Engineer: The target is the TfoX N-terminal domain-containing protein from Micrococcus terreus: MTTRADCPDSTGLRPSQAEYLLRTMIAGRTDVAGDVQEKTMFGQRAFMVRGALAVTIGTDGLLVRVDPDRSALLQGRPGAEPARMGQKSMGPSWIRVDTAVLDAEALADWLSEAIDYNDLLTLP

The starting antibody Fv, numbered sequentially along each chain: VH: QVQLVQSGAEVKKPGASVKVSCKASGYTFSSYAYSWVRQAPGQGLEWMGWINQKLRLISYNQKLQGRVTMTTDTSTSTAYMELRSLRSDDTAVYYCARSIGLLDLFFAYWGQGTLVTVSS VL: DIVMTQSPDSLAVSLGERATINCKSSQSFPDTDEYILPLTWYQQKPGQPPKLLIYWLSNRYSGVPDRFSGSGSGTDFTLTISSLQAEDVAVYYCQSSLSPTVTFGQGTKLEIK

Structure prediction before any mutation:
């Protein structure tokens, strides 16, 4: 039986660990916690905030919806790549991140980027 | 060595407030979630809430919302829990606890406990 | 809110024998090899804070003897002590940390028969 929870001294996250942490972080975000709905989309867990997709997590890693004006900067982070649908880019707002290079702090930073952009999309 | 040392026992009257402190040993105090758990005499454990100041995350047990405030002071490596509008059924030992990782919500490190007695 | 119900409330087991403590949740935990099961077990002796035994269903915390094991799926979880020792007399708690809440079972008192 493989260990379900790797020792906390590991720097990388499995997708299931990242999903649990995202759910916990969102519950602790009082600015959005009441406005979140989870859905399954294309075999991935999607976190919707105020009706707009913020992040997804699954075996393909983390998909983050970010401010397109910040995309070039954010793509410089470890494990970040422009997200693709097949060979076609999804555009600058969409970044795929390999969870194997993330720790919990880095995951929280990605979530904050997503929530910041979601605010621009969904608040008056 | 990780240690959590709590403030001493308190005796309070109904309607008062209590603020329990939890001093941590370590330089990365602000990186972790700190939970508060209480245990009434002869009873089980009740989670009160958690705070991770670095990530600006806080979650309270809904049953206590409105009466509990959790804060931290990074300069003294101390977590605080304040419970207001005390009632006799708030008599309990109050524990602070820390996760191993930043938000794992399973608690490897526990303070020694603080007895708070609420009596008229 | 999730409710965690332990059984039995108390249990007497002879030294060297197997002790089994059950924990049942009101909501199903995800049951896939990829999912983290946030189900935890603690030991508490009189006058002491709880001690972590098992985290994420089946992972023994550092220093916990290998006679302790956790298992289960769905709504049904078990702490097993394969060969009871005198120092294992305590109250045992299961804990769920399914977001957004942390919930403890009511506890199971384990005694030497």
């Amino acid at each position: 039986m493989t260990t379900r929870a790797d020792c906390p001294d590991s720097t990388g996250l499995r997708p299931s660990q990242a999903e649990y942490l995202l759910r916990t972080m969102i519950a602790g975000r009082t600015d959005v916690a009441g406005d979140v709905q989870e859905k399954t989309m294309f075999g991935q867990r999607a976190f919707m905030v105020r009706g707009a997709l913020a992040v997804t997590i699954g075996t393909d890693g983390l998909l983050v919806r970010v401010d397109p004006d910040r995309s070039a900067l954010l793509q410089g982070r470890p494990g970040a790549e422009p997200a693709r649908m097949g060979q076609k880019s999804m555009g600058p707002s969409w970044i795929r991140v390999d969870t194997a290079v993330l720790d919990a702090e880095a995951l929280a930073d990605w979530l904050s980027e997503a929530i910041d952009y979601n605010d621009l999309l969904t608040l008056p | 060595q990780v240690q959590l040392v709590q403030s001493g026992a308190e005796v309070k009257k109904p309607g008062a407030s209590v603020k329990v402190s939890c001093k941590a040993s370590g330089y990365t105090f602000s990186s972790y979630a700190y939970s508060w758990v209480r245990q009434a005499p002869g009873q089980g454990l009740e989670w009160m809430g958690w705070i991770n100041q670095k990530l600006r995350l806080i979650s309270y047990n809904q049953k206590l919302q409105g009466r509990v405030t959790m804060t931290t002071d990074t300069s003294t490596s101390t977590a605080y829990m304040e419970l207001r509008s005390l009632r006799s059924d708030d008599t309990a030992v109050y524990y602070c606890a820390r996760s191993i990782g930043l938000l794992d919500l399973f608690f490897a490190y526990w303070g020694q406990g603080t007895l708070v007695t609420v009596s008229s | 809110d999730i409710v965690m119900t332990q059984s039995p409330d108390s249990l007497a087991v002879s030294l060297g024998e197997r002790a089994t403590i059950n924990c049942k949740s009101s909501q199903s935990f995800p049951d896939t090899d990829e999912y983290i099961l946030p189900l935890t077990w603690y030991q508490q002796k009189p006058g002491q804070p709880p001690k972590l035994l098992i985290y994420w269903l089946s992972n023994r915390y550092s220093g916990v003897p290998d006679r302790f094991s956790g298992s289960g799926s769905g709504t049904d979880f078990t702490l097993t002590i394969s060969s009871l020792q005198a120092e294992d007399v305590a109250v045992y708690y299961c804990q769920s940390s399914l977001s957004p809440t942390v919930t403890f079972g009511q506890g199971t008192k384990l005694e030497i028969k």

Analyst: All structures and binding effects here are computed and would need experimental confirmation.

Engineer: Is heavy-chain I100V/L103P with light-chain L37F worth pursuing? In CDR-H3, I100 rests on target P8 and L103 on T24 and M25, while L37 has no steady contact.

Analyst: No, it is predicted to bind far worse than the starting design, which stays. No reliable pose emerges. Proline may distort the loop, but the mutations can't be separated.

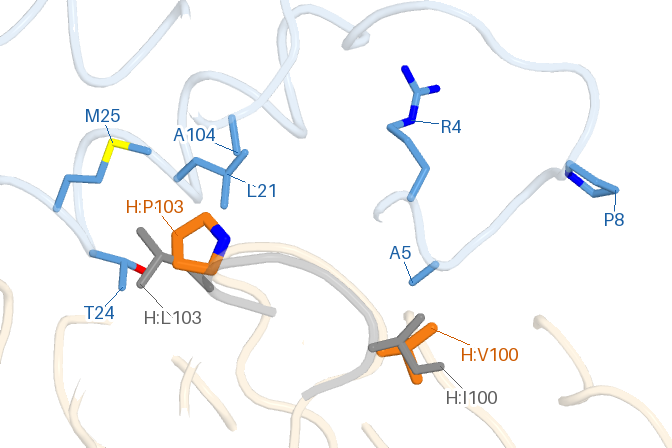
Heavy-chain L103P and I100V near target P8, T24 and M25, with old side chains gray, new ones orange and target residues blue. The close-ups each come from a single predicted structure, whose polar contacts are dashed; the discussion ignores those that don't recur across predictions.

Engineer: Should I worry about heavy-chain L105S with light-chain E34Y/S99L? L105 touches target T24, while E34 and S99 have hydrogen bonds to S16 and R23, respectively.

Analyst: Yes, predicted binding falls sharply, and the placement becomes uncertain. Giving up both a greasy side chain and serine's hydroxyl may contribute.

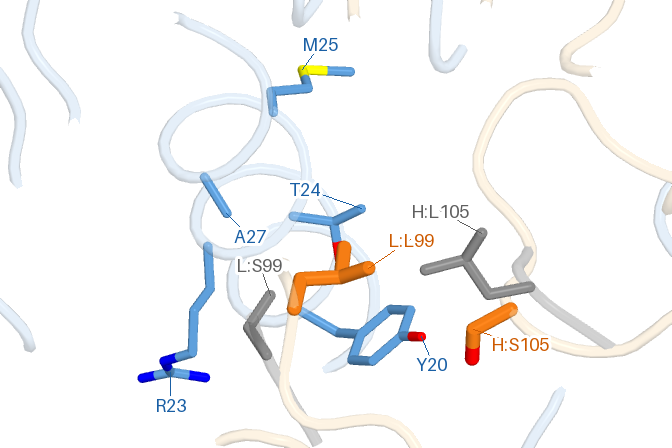
Light-chain S99L and heavy-chain L105S near target R23 and T24, overlaid on the earlier pose.

Engineer: How does heavy-chain L55Y/L103V with light-chain D33E rank? L55, in CDR-H2, meets target A108, L103 covers T24 and M25, and D33 grazes R14.

Analyst: Higher in predicted binding, so it becomes the incumbent. Y55 keeps A108 and hydrogen-bonds to target E105, V103 keeps M25, and E33 brushes R14 and S16. The ring may cover that helix better, though no mutation earns the credit alone.

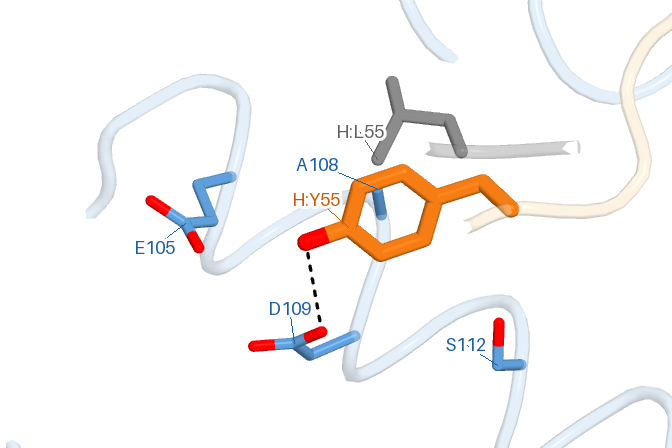
Heavy-chain L55Y beside target E105 and A108.

Engineer: Is heavy-chain R56E with light-chain P38L/W56Y promising? R56 lies against the like-charged target R29, P38 against Y20, and W56 against P8 and Q17.

Analyst: No, predicted binding is far weaker, with no dependable pose. Any benefit from reversing the charge may be swamped by disturbed light-chain packing.

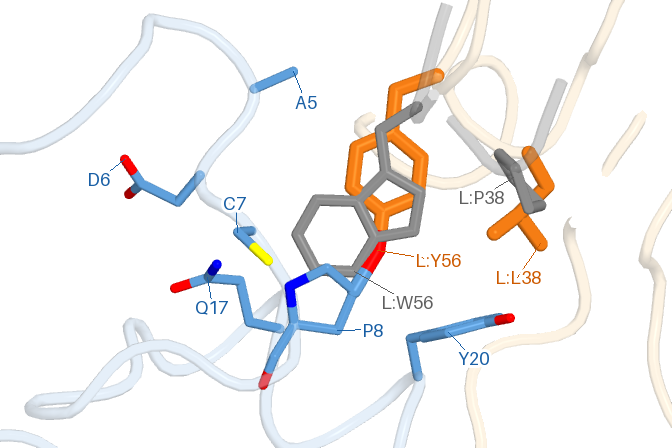
Light-chain W56Y and P38L near target P8, Q17 and Y20.

Engineer: Could light-chain P38L/S97G wreck binding? Both residues meet target Y20, S97 through hydrogen bonds.

Analyst: Yes, the prediction is far worse, and the pose unresolved. Glycine loses the hydroxyl, and leucine may loosen or crowd the site around Y20. P38L appears in both of these setbacks, but never alone.

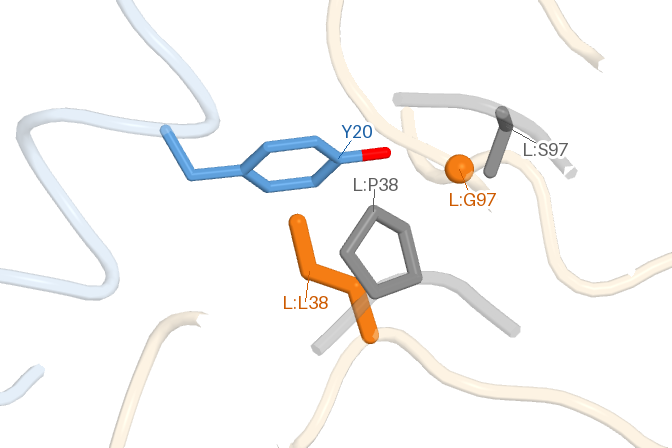
Light-chain S97G and P38L around target Y20.

Engineer: Where does heavy-chain L105I rank? The leucine sits against target T24.

Analyst: Below the incumbent in predicted binding. Isoleucine only skims Y20 and T24, and the heavy chain loses Y55's bond to E105 and the D104 and F106 contacts with P8. Branching nearer the backbone probably fits this helix face less well.

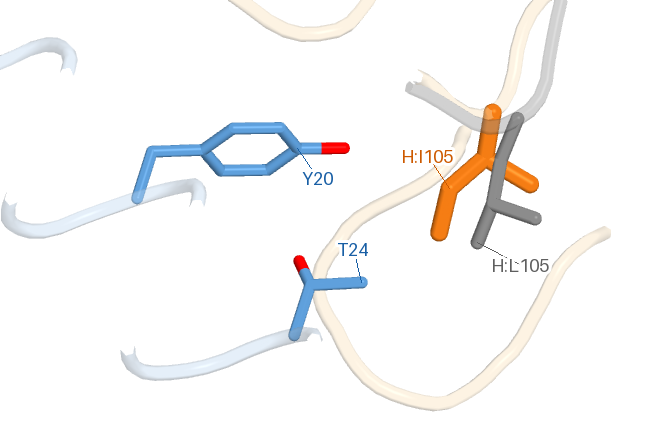
Heavy-chain L105I beside target Y20 and T24.

Engineer: Is heavy-chain Y55F worth pursuing? The tyrosine hydrogen-bonds to target E105 and leans on A108.

Analyst: Yes, it is predicted to bind far better and takes over as incumbent. F55 lies against E105 and A108. Heavy-chain V103 now reaches T24, and L105 gains a backbone hydrogen bond to Y20, though a few other contacts go. The hydroxyl may have cost more to strip of water than its bond repaid.

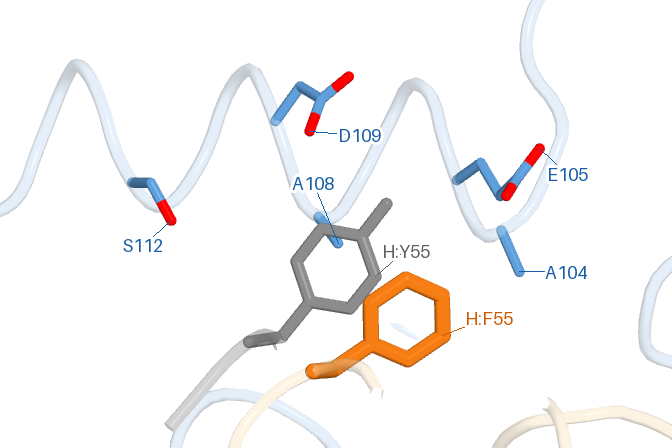
Heavy-chain Y55F near target A104, E105 and A108.

Engineer: Should light-chain E34V concern me? This CDR-L1 glutamate has a backbone hydrogen bond with target S16 and touches T59.

Analyst: No, predicted binding is about unchanged, so E34 stays. Valine meets P15 and G58 instead, and light-chain D31 loses its salt bridge to R45. The gains and losses may cancel.

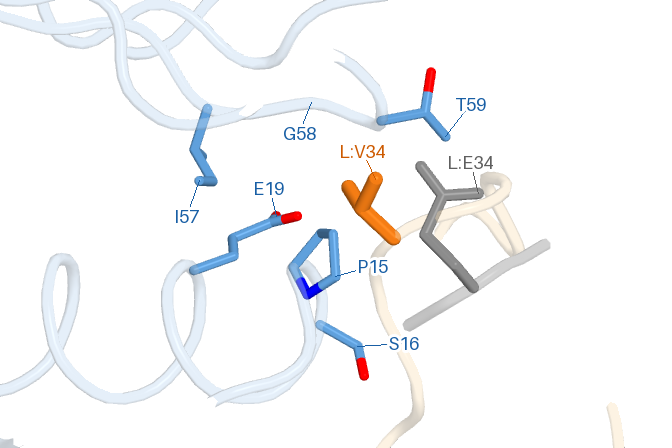
Light-chain E34V near target P15, S16, G58 and T59.

Engineer: How does heavy-chain F55Y/V103Y compare? F55 contacts target E105 and A108, and V103 contacts T24 and M25.

Analyst: Its predicted binding is far below the incumbent's. Y55 regains the E105 bond, while Y103 keeps M25 but trades T24 for A104 and A108. The larger ring may fit poorly, but undoing Y55F could explain the drop by itself.

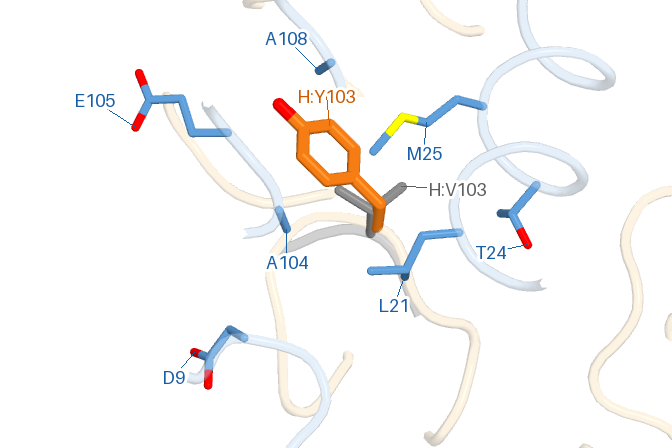
Heavy-chain V103Y among target T24, M25, A104 and A108.

Engineer: Is heavy-chain D104N worth taking forward? The aspartate touches target P8 and sits near the like-charged D9.

Analyst: No, it is expected to bind far worse. The pose shifts, N104 only grazes L21, and heavy-chain L105 and F106 lose their hold on Y20. Aspartate may help shape CDR-H3, which would outweigh any repulsion.

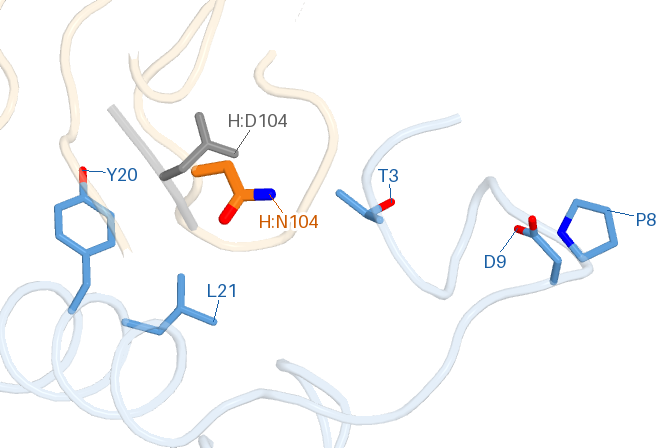
Heavy-chain D104N near target P8, D9, Y20 and L21.

Engineer: Might heavy-chain L102H/F106I damage binding? L102 lies against target D9 with a backbone hydrogen bond, and F106 touches P8 and Y20.

Analyst: Yes, the model predicts a large loss. H102 merely brushes D9 and E105, and I106 brushes P8. Heavy-chain V103 loses T24, and L105 its bond to Y20. Removing the aromatic ring beside Y20 is a plausible but unisolated cause.

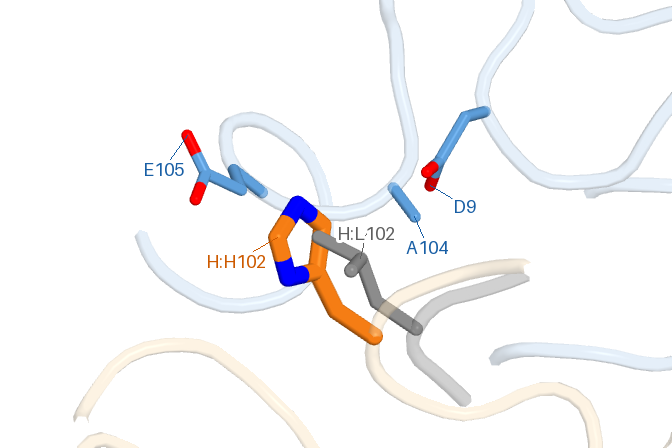
Heavy-chain L102H near target D9 and E105.

Engineer: Where would heavy-chain L102E with light-chain P30R rank? L102 has those target D9 contacts, while P30 skims E19 and R45.

Analyst: Above the incumbent in predicted binding, and it replaces it. E102 only grazes A104, and R30 grazes E19. Heavy-chain F55 gains A104, V103 gains L21, and D104 no longer sits near D9, though light-chain D31 loses its R45 salt bridge. The benefit may be indirect, since the new side chains' contacts explain little.

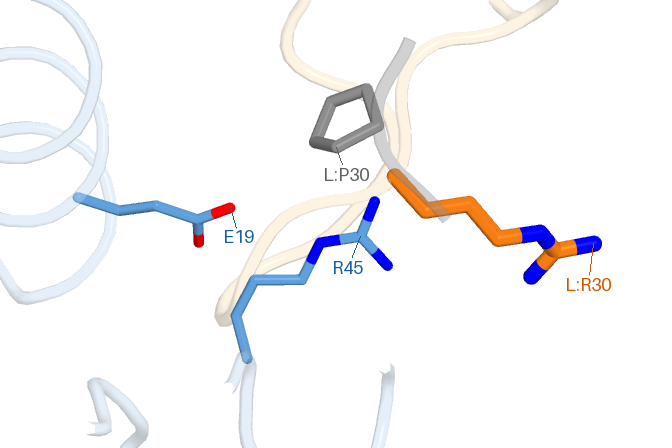
Light-chain P30R near target E19 and R45.

Engineer: Is heavy-chain G101P/V103D worth a look? G101 lightly touches target C7 and P8, and V103 nestles against L21, T24 and M25.

Analyst: No, predicted binding is far poorer, without a credible pose. Aspartate would put charge on a largely greasy patch, and proline restricts the backbone. Either could be responsible.

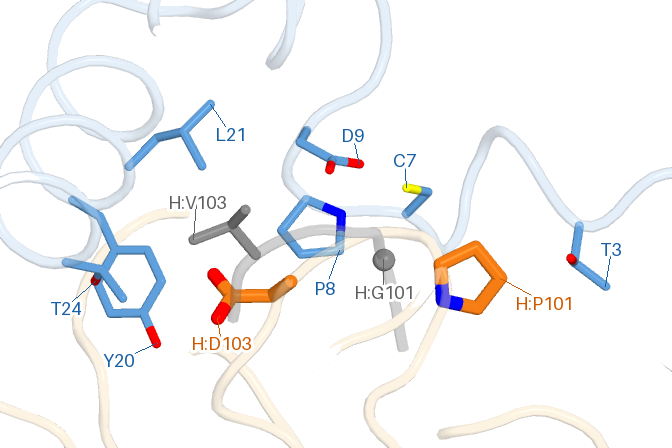
Heavy-chain V103D and G101P near target P8, L21 and T24, overlaid on the earlier pose.

Engineer: Is light-chain L98I a risk? This CDR-L3 leucine rests on target Y20.

Analyst: No, the prediction is about level, so L98 stays. Isoleucine keeps the Y20 contact, suggesting this spot accepts either shape.

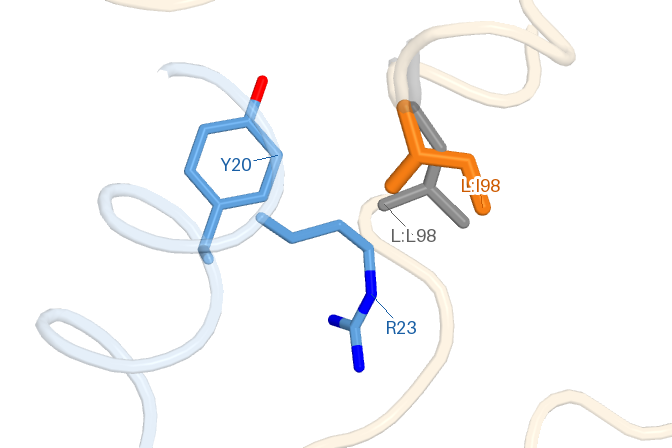
Light-chain L98I beside target Y20 and R23.

Engineer: Which design comes out best?

Analyst: The one with heavy-chain L55F/L102E/L103V and light-chain P30R/D33E, predicted to bind far better than the start: VH: QVQLVQSGAEVKKPGASVKVSCKASGYTFSSYAYSWVRQAPGQGLEWMGWINQKFRLISYNQKLQGRVTMTTDTSTSTAYMELRSLRSDDTAVYYCARSIGEVDLFFAYWGQGTLVTVSS VL: DIVMTQSPDSLAVSLGERATINCKSSQSFRDTEEYILPLTWYQQKPGQPPKLLIYWLSNRYSGVPDRFSGSGSGTDFTLTISSLQAEDVAVYYCQSSLSPTVTFGQGTKLEIK

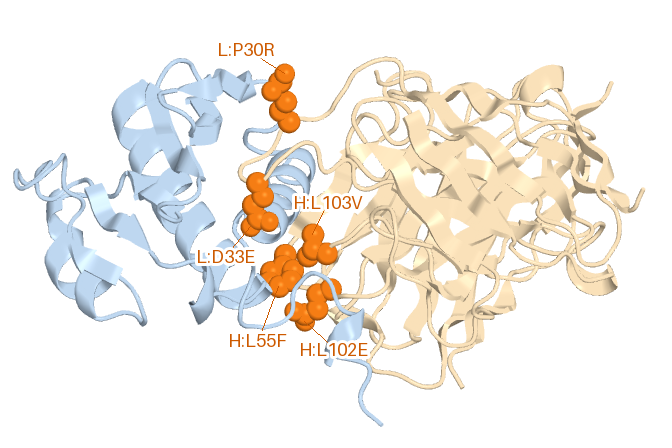
The whole final complex, with the target pale blue, the binder pale orange and side chains that differ from the start as orange spheres.

Engineer: What does this target want from a binder?

Analyst: The predictions favor close, largely nonpolar packing on two target helices. Against A104, E105 and A108, heavy-chain 55 does better with phenylalanine than tyrosine. Against L21, T24 and M25, the best design has a compact valine at heavy-chain 103, and position 105 prefers leucine to isoleucine.

Target Y20 is the hub, surrounded by heavy-chain D104, L105 and F106 and light-chain P38, W56, S97 and L98. Keep aspartate at heavy-chain 104. At the edge, light-chain E33 forms a salt bridge with target R14, while light-chain 34 tolerates valine and 98 isoleucine.

The predictions discourage disturbing the Y20 cluster, adding proline to CDR-H3, or placing charge or a large ring at heavy-chain 103, though those last warnings come from combined mutations. An extra hydrogen bond or one less like-charge pair does not guarantee better predicted binding.